# Mutating a minibinder against glycine cleavage system H protein

The target is the glycine cleavage system H protein from leotiomyceta.

Target sequence: MSSSALGRLVPTFSRYSVKQVASLRSSINSHSCQWQQPRRAFSARSALLVKKYTEDHEWIELDSDGKTGTIGITAYAAKALGDVVYVELPEIGMDVAKGDTIGAVESVKSASDIMTPVSGKISDHNKLLEEKPGTINKSPESEGWLAKIEVTDLNELDALMSKEDYDNFEKE

Starting binder sequence: MTEPEMVKELYAAVAKEGQAILREIKKMIRASKDPEELRRLQRLYSEQREIMARAREIIAAIYEIAEEREARRKGQ

The two are predicted to dock like this:
Amino acid sequence: MSSSALGRLVPTFSRYSVKQVASLRSSINSHSCQWQQPRRAFSARSALLVKKYTEDHEWIELDSDGKTGTIGITAYAAKALGDVVYVELPEIGMDVAKGDTIGAVESVKSASDIMTPVSGKISDHNKLLEEKPGTINKSPESEGWLAKIEVTDLNELDALMSKEDYDNFEKE
Amino acid sequence: MTEPEMVKELYAAVAKEGQAILREIKKMIRASKDPEELRRLQRLYSEQREIMARAREIIAAIYEIAEEREARRKGQ
Repeated sequence: MSSSALGRLVPTFSRYSVKQVASLRSSINSHSCQWQQPRRAFSARSALLVKKYTEDHEWIELDSDGKTGTIGITAYAAKALGDVVYVELPEIGMDVAKGDTIGAVESVKSASDIMTPVSGKISDHNKLLEEKPGTINKSPESEGWLAKIEVTDLNELDALMSKEDYDNFEKE
Repeated sequence: MTEPEMVKELYAAVAKEGQAILREIKKMIRASKDPEELRRLQRLYSEQREIMARAREIIAAIYEIAEEREARRKGQ
């Protein structure tokens, strides 16, 4: 059971989010990946150029170099948030652990923390979102990407959901 | 620019400043080595997030009113 704010946004998008309080406590020091998934050799290769997903409604797609991942939020999350008006972009150069809060997405209806799906070093962020945050609503899984991370533990990708698993998860 | 659009821009500025405050508190939390100071900073962080949530609630209500006013204007 994830403490993702996006799973609780629907009832009161324009008001309080229970996750925001929990995010403070979790955003400082935690990494959520304590269980090891099966360690199959194919997972790093199968993750190339294929999106993987979290229960917190983030996606990550490993670049062709096998080392850099691109991070964003899902179309489901973007729709649940409504019109995005501000994005707190991740700090370039920051070393982060899986599950750390690296940024935030704000709309008139709601706000959600962005948690990194994997451990690594933030190498880039999407400056377009500083001037055009609505790009997240239009293209959440492409042009609306949030950050790039140099992945330090490729095995963490094994624990993430495939698109199929995520689609089943969000249907509740 | 329509009134709902102006309200959205107002909230964007509010959100930006609120996040800047959170960012500074988080930096202080990461640097803190004093348990009592850390507890104070964590409380302030939580309080700031509550302030931001309350502001969002107010802006959302204003936005709803702005949307209703715009709809009436277009119907004329």

Every structure and every effect on binding described here comes from computer prediction, with nothing measured in the lab.

## K74R

What happens when Lys74, near the end of the binder's second helix, becomes arginine? The calculation is indifferent, and the starting design remains the parent sequence. The pose shifts, but neither positively charged side chain makes lasting contact with the target.

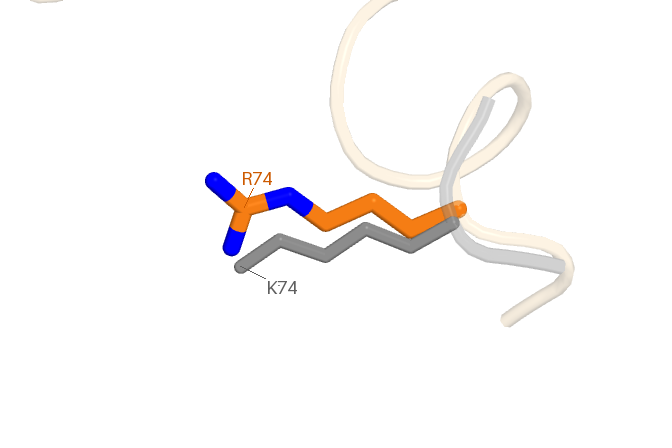
K74R, with no target residue near enough to draw; close-ups show old side chains in gray, new ones in orange and target residues in blue. Here and below, any dashes link polar atoms that lie close in one sampled model; a bond that most other predictions lack is treated as absent in the text.

## A15L, K16I, K26A and R49Q

How does a candidate fare with A15L, K16I and K26A in the first helix and R49Q in the second? It is strongly disfavored by the calculation, which finds no reliable way to seat it.

In the parent sequence, Ala15 rests against the target's Tyr86 and Glu106, Lys16 lies on Tyr86, Lys26 grazes Thr101, and Arg49 forms a salt bridge with Asp113. Crowding at position 15 or loss of that charge pair could be responsible, but the effects cannot be separated.

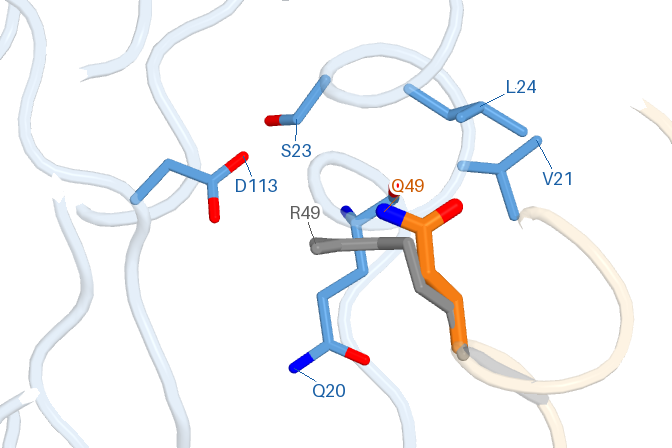
R49Q laid onto the earlier pose, with target residues including Val21, Leu24 and Asp113.

## A15L, A53M, E57N and A61G

What if A15L comes with A53M, E57N and A61G in the second helix? The calculation heavily disfavors this too, again leaving the pose uncertain. Of the replaced residues, only Ala15 consistently touches the target. That makes leucine a suspect, although glycine at position 61 could also loosen the helix.

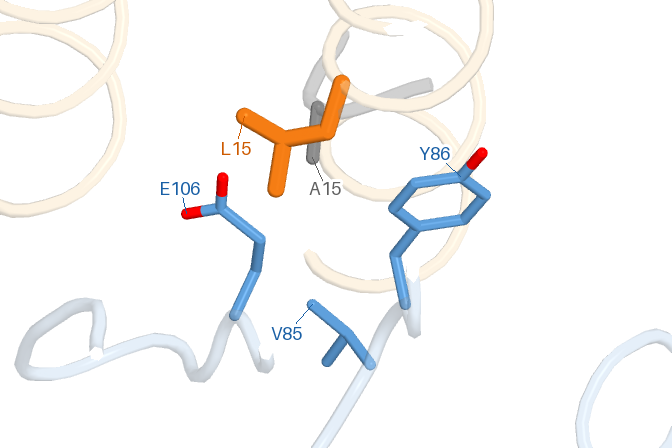
A15L beside the target's Val85, Tyr86 and Glu106.

## A15D

And what does aspartate do at position 15 on its own? A15D is disfavored by a wide margin, and no dependable pose emerges. Alanine's methyl group fits against the target's Tyr86 and Glu106, whereas aspartate probably brings both unwanted bulk and a negative charge beside that glutamate.

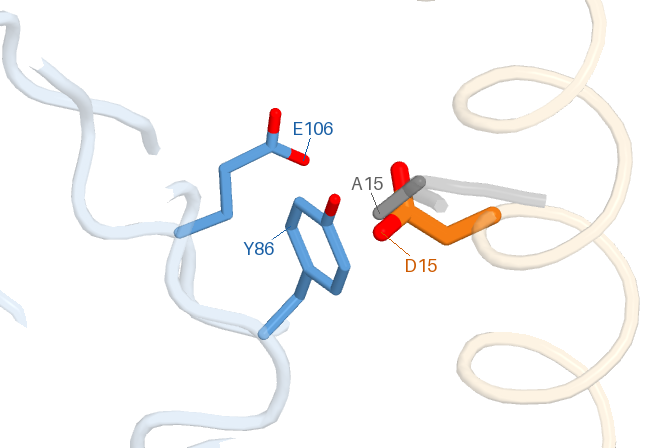
A15D with the target's Tyr86 and Glu106.

## Q42T

Does threonine in place of the second helix's Gln42 make a difference? The calculation has no real preference, so the parent sequence stays. Although the pose moves, neither polar side chain settles against the target.

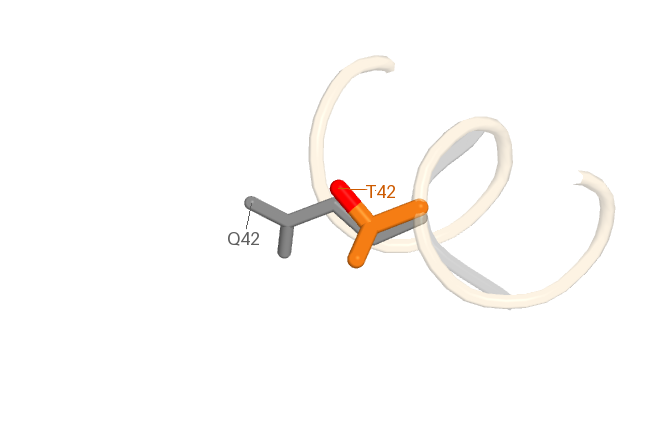
Q42T, with no target residue close enough to show.

## A60S

What comes of adding a hydroxyl group to Ala60, farther along that helix? A60S is favored by the calculation and becomes the parent sequence. The contacts don't explain why: serine, like alanine, only brushes the target's Val108. The pose shifts, and the binder's Lys8 stops packing against the target's Asp83.

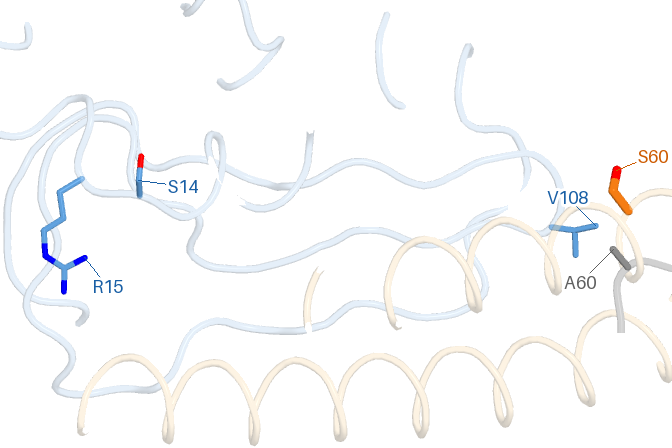
A60S with the target's Ser14, Arg15 and Val108.

## K26V, S46N, E50Q and Y63S

How do K26V in the first helix and S46N, E50Q and Y63S in the second fare together? The calculation disfavors the candidate, and it is set aside.

In the parent's current pose, Lys26 leans on the target's Phe13 and Ser46 on Leu9, while Glu50 skims Ser2 and Ser3. Afterward, Val26 only grazes Leu6, Asn46 grazes Val10 and Phe13, and Gln50 makes no stable contact. Tyr63's ring covers the target's Val108, which serine scarcely reaches. This thinner packing plausibly outweighs the binder's Lys8 settling back onto the target's Asp83, though no single mutation can be blamed.

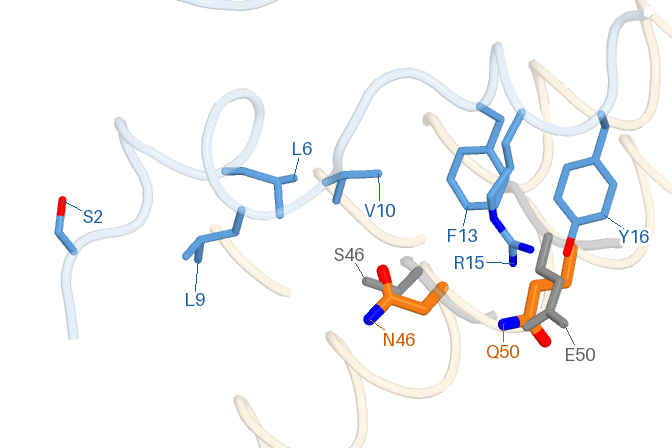
S46N and E50Q with target residues including Ser2, Leu9, Val10 and Phe13.

## A12L

What does leucine do in place of the first helix's Ala12? It is disfavored by the calculation and is not kept. Alanine sits snugly on Val85, in a target strand, but leucine hardly touches it in the shifted pose. The larger side chain probably cannot fit where helix and strand come so close.

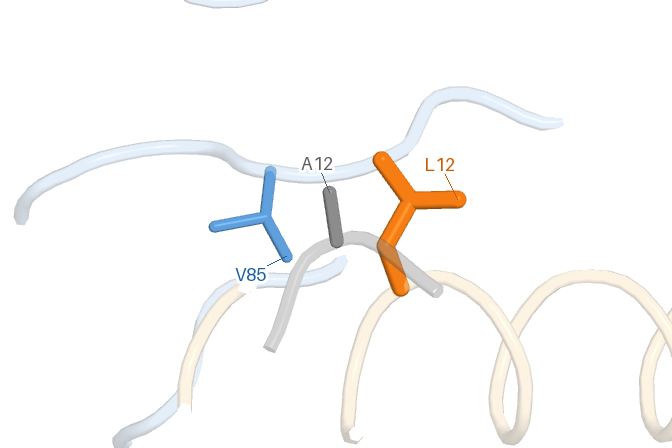
A12L next to the target's Val85.

## Q19L

Two turns along, how does leucine compare with Gln19? The calculation disfavors Q19L, so glutamine stays. Gln19 lies against the target's Tyr86 and Glu88 and hydrogen bonds to Glu106. Leucine keeps the packing and adds Ala104 as the pose shifts, but it has no hydrogen bond donor. The extra nonpolar contact apparently does not make up for leaving Glu106 without that partner.

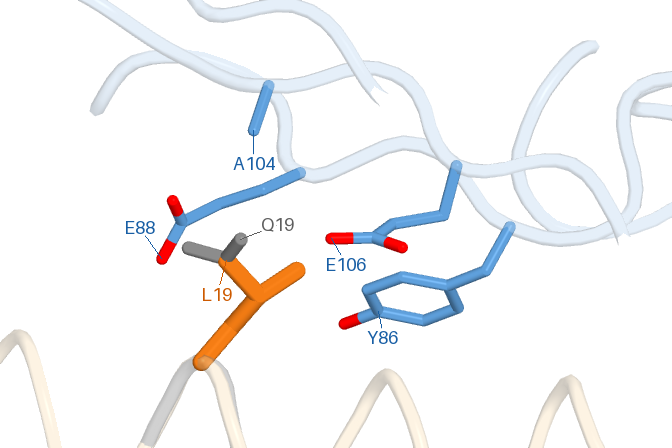
Q19L, with the old binder laid onto the new pose, among the target's Tyr86, Glu88, Ala104 and Glu106.

## Q19W

What about tryptophan at the same position? Q19W is favored by the calculation and joins A60S in the parent sequence.

Like leucine, tryptophan packs against the target's Tyr86, Glu88 and Ala104. Like glutamine, it hydrogen bonds to Glu106, something its indole NH allows. The comparison suggests that this site rewards a broad surface combined with a donor. The gain comes even though the binder's Arg56 no longer packs against the target's Lys109.

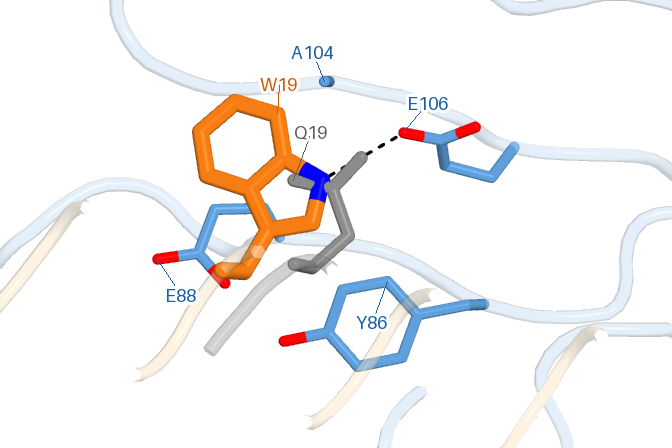
Q19W among the target's Tyr86, Glu88, Ala104 and Glu106.

## E64D

Does shortening Glu64 to aspartate in the second helix matter? The calculation treats it as neutral, and the parent sequence is unchanged. Asp64 forms a salt bridge with the target's Lys109, where glutamate has no steady partner. Exposed charge pairs compete with water, which may be why this one adds little.

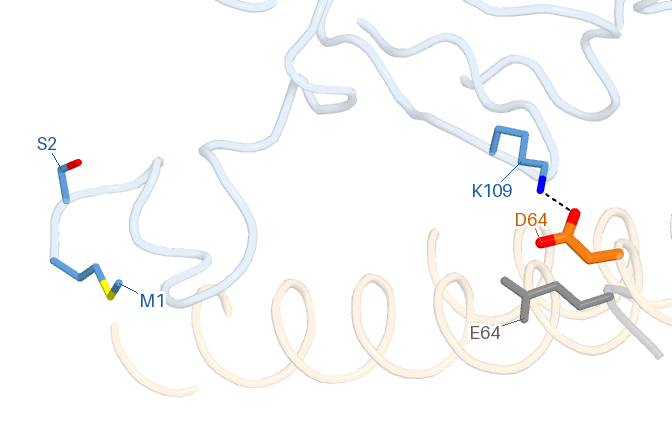
E64D with the target's Met1, Ser2 and Lys109.

## K33S

What happens if Lys33, in the loop between the binder's helices, becomes serine? The candidate is neither favored nor disfavored, and lysine stays. Neither residue engages the target.

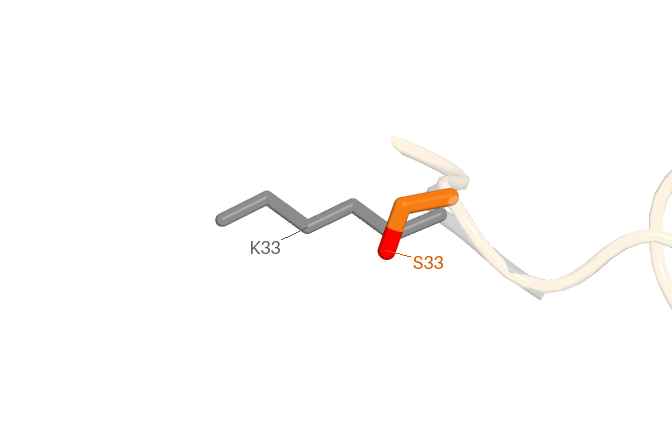
K33S, with the old binder laid onto the new pose and no target residue in range.

## S46A

What does removing the hydroxyl from the second helix's Ser46 do? The calculation sees little difference, and the mutation is not adopted. By now Ser46 has no persistent target contact, and alanine gains none.

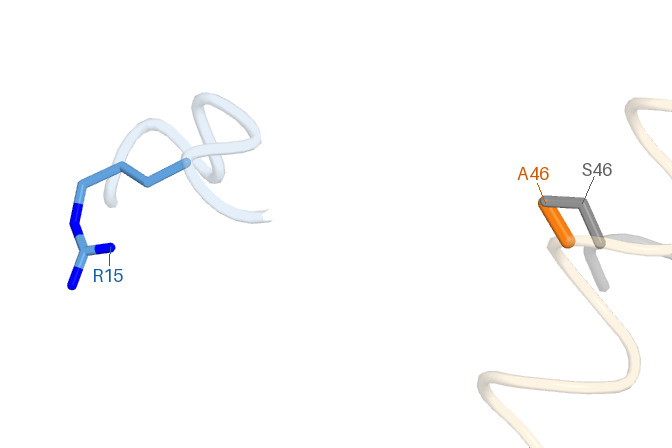
S46A with the target's Arg15.

## A12S

Back at position 12, how does serine compare with alanine? They come out about even in the calculation, so alanine remains. In a shifted pose, serine keeps the packing on the target's Val85 and adds a hydrogen bond to its backbone. Together with A12L, this suggests that small size matters more here than polarity.

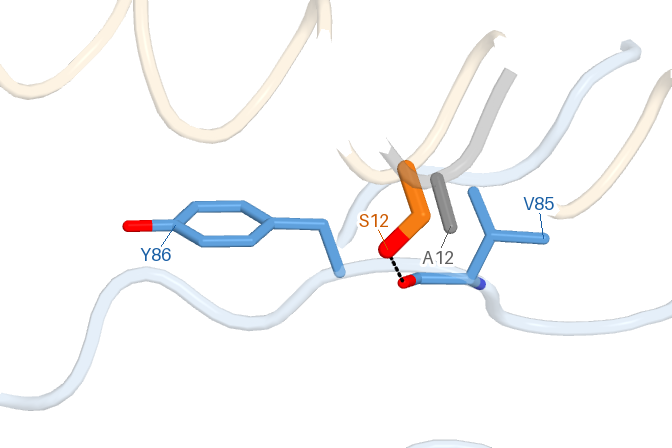
A12S beside the target's Val85 and Tyr86.

## K8Q, Q42L, E64D and I65V

What results from combining K8Q in the first helix with Q42L, E64D and I65V in the second? The calculation favors this candidate, and all of these mutations enter the parent sequence.

Gln8 replaces lysine's salt bridge to the target's Asp83 with a hydrogen bond, while still packing on Val85 and Val108. Leu42 reaches the target's Leu9, making a hydrophobic contact that glutamine lacks. Asp64 again pairs with the target's Lys109, and position 65 stays clear of the interface. Elsewhere, the binder's Ser60 closes onto the target's Val108 and Tyr63 onto Lys109, while Arg56 comes away from Ala111.

Since E64D alone is neutral, the gain probably depends on the other mutations or on the combination.

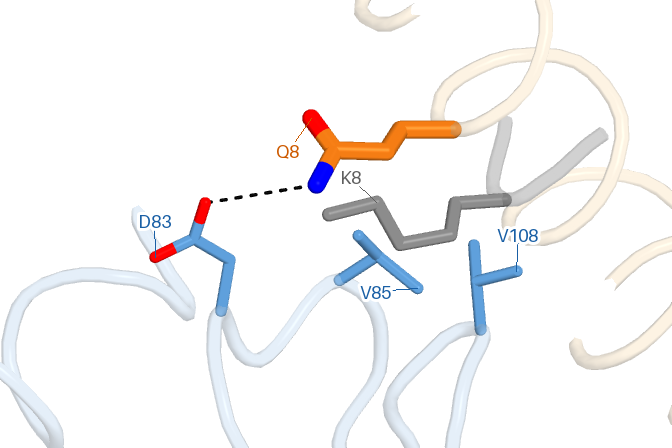
K8Q with the target's Asp83, Val85 and Val108.

## A15V, R23S, R30D and L38F

How does the binder respond to A15V, R23S and R30D in its first helix and L38F in its second? This set is disfavored by the calculation and goes no further.

Val15 keeps alanine's contacts with the target's Tyr86 and Glu106, but the other new residues lose touch with the target. Arg23's salt bridge to Glu88 disappears, as do Arg30's bridge to Glu91 and its packing on Met94. Phe38 fails to keep leucine's contact with Leu6. The pose shifts, and the binder's Tyr11 stops packing on the target's Glu106. Removing positive charges from beside an acidic surface is a plausible cause, though these mutations are not tested separately.

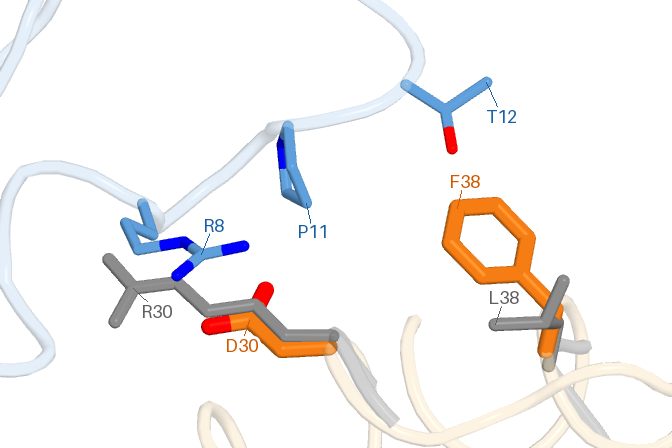
R30D and L38F, with the old binder laid onto the new pose, and the target's Arg8, Pro11 and Thr12.

## V7A

What follows from trimming the first helix's Val7 to alanine? The calculation calls it a draw, and valine stays. Either residue only skims the target's Val108. As the pose shifts, the binder's Ile59 gains packing on Val108 while Tyr11 loses it on Val85, changes that may offset each other.

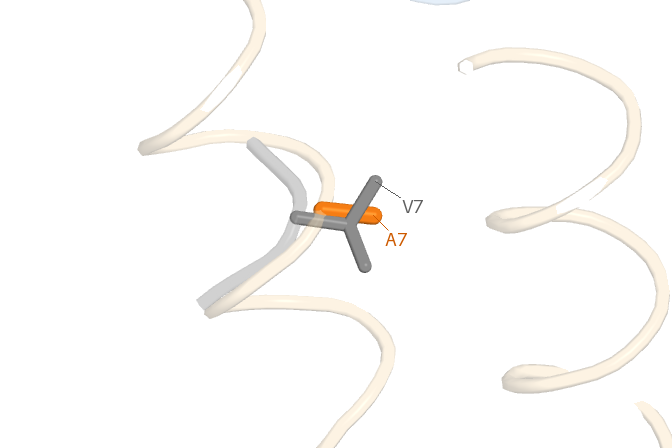
V7A, with no target residue near enough to include.

## The resulting design

The best design carries K8Q, Q19W, Q42L, A60S, E64D and I65V. It is strongly favored over the starting binder by the calculation, and its interface is predicted with confidence.

Final binder sequence: MTEPEMVQELYAAVAKEGWAILREIKKMIRASKDPEELRRLLRLYSEQREIMARAREIISAIYDVAEEREARRKGQ

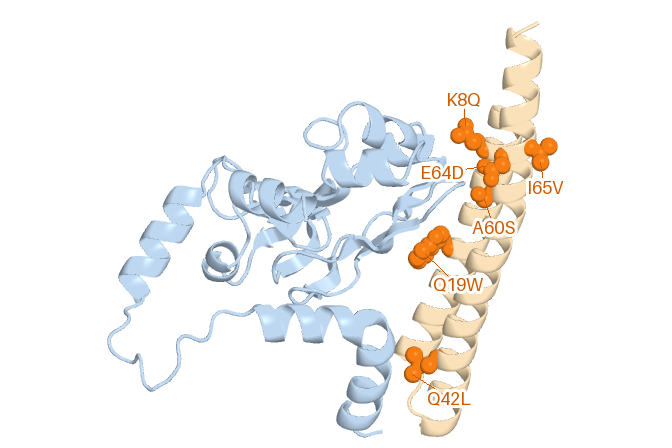
The final complex, with the target in pale blue, the binder in pale orange and side chains that differ from the start as orange spheres.

## What this target wants from a binder

The predictions favor a first helix lying close against the target's Val85 and Tyr86, with small residues at binder positions 12 and 15. Alanine suits both, and serine is tolerated at 12. Position 19 does best with tryptophan, which covers the target's Tyr86, Glu88 and Ala104 while hydrogen bonding to Glu106. That glutamate also holds the binder's Tyr11 and Arg56.

The target's other acidic residues pair with donors or positive charges in the model: Asp83 with the binder's Gln8, Glu88 with Arg23, Glu91 with Arg30, and Asp113 with Arg49. The target's loop residue Val108 is surrounded by the binder's Gln8, Tyr11, Arg56, Ser60 and Tyr63. The binder's Leu38 and Leu42 meet the target's Leu6 and Leu9, though contacts with that N-terminal stretch vary between poses and are less certain.

The predictions argue against leucine at 12, aspartate at 15 and a side chain without a donor at 19. Leucine at 15, loss of the interface arginines and shrinking Tyr63 also look risky, but that evidence comes only from combined mutations.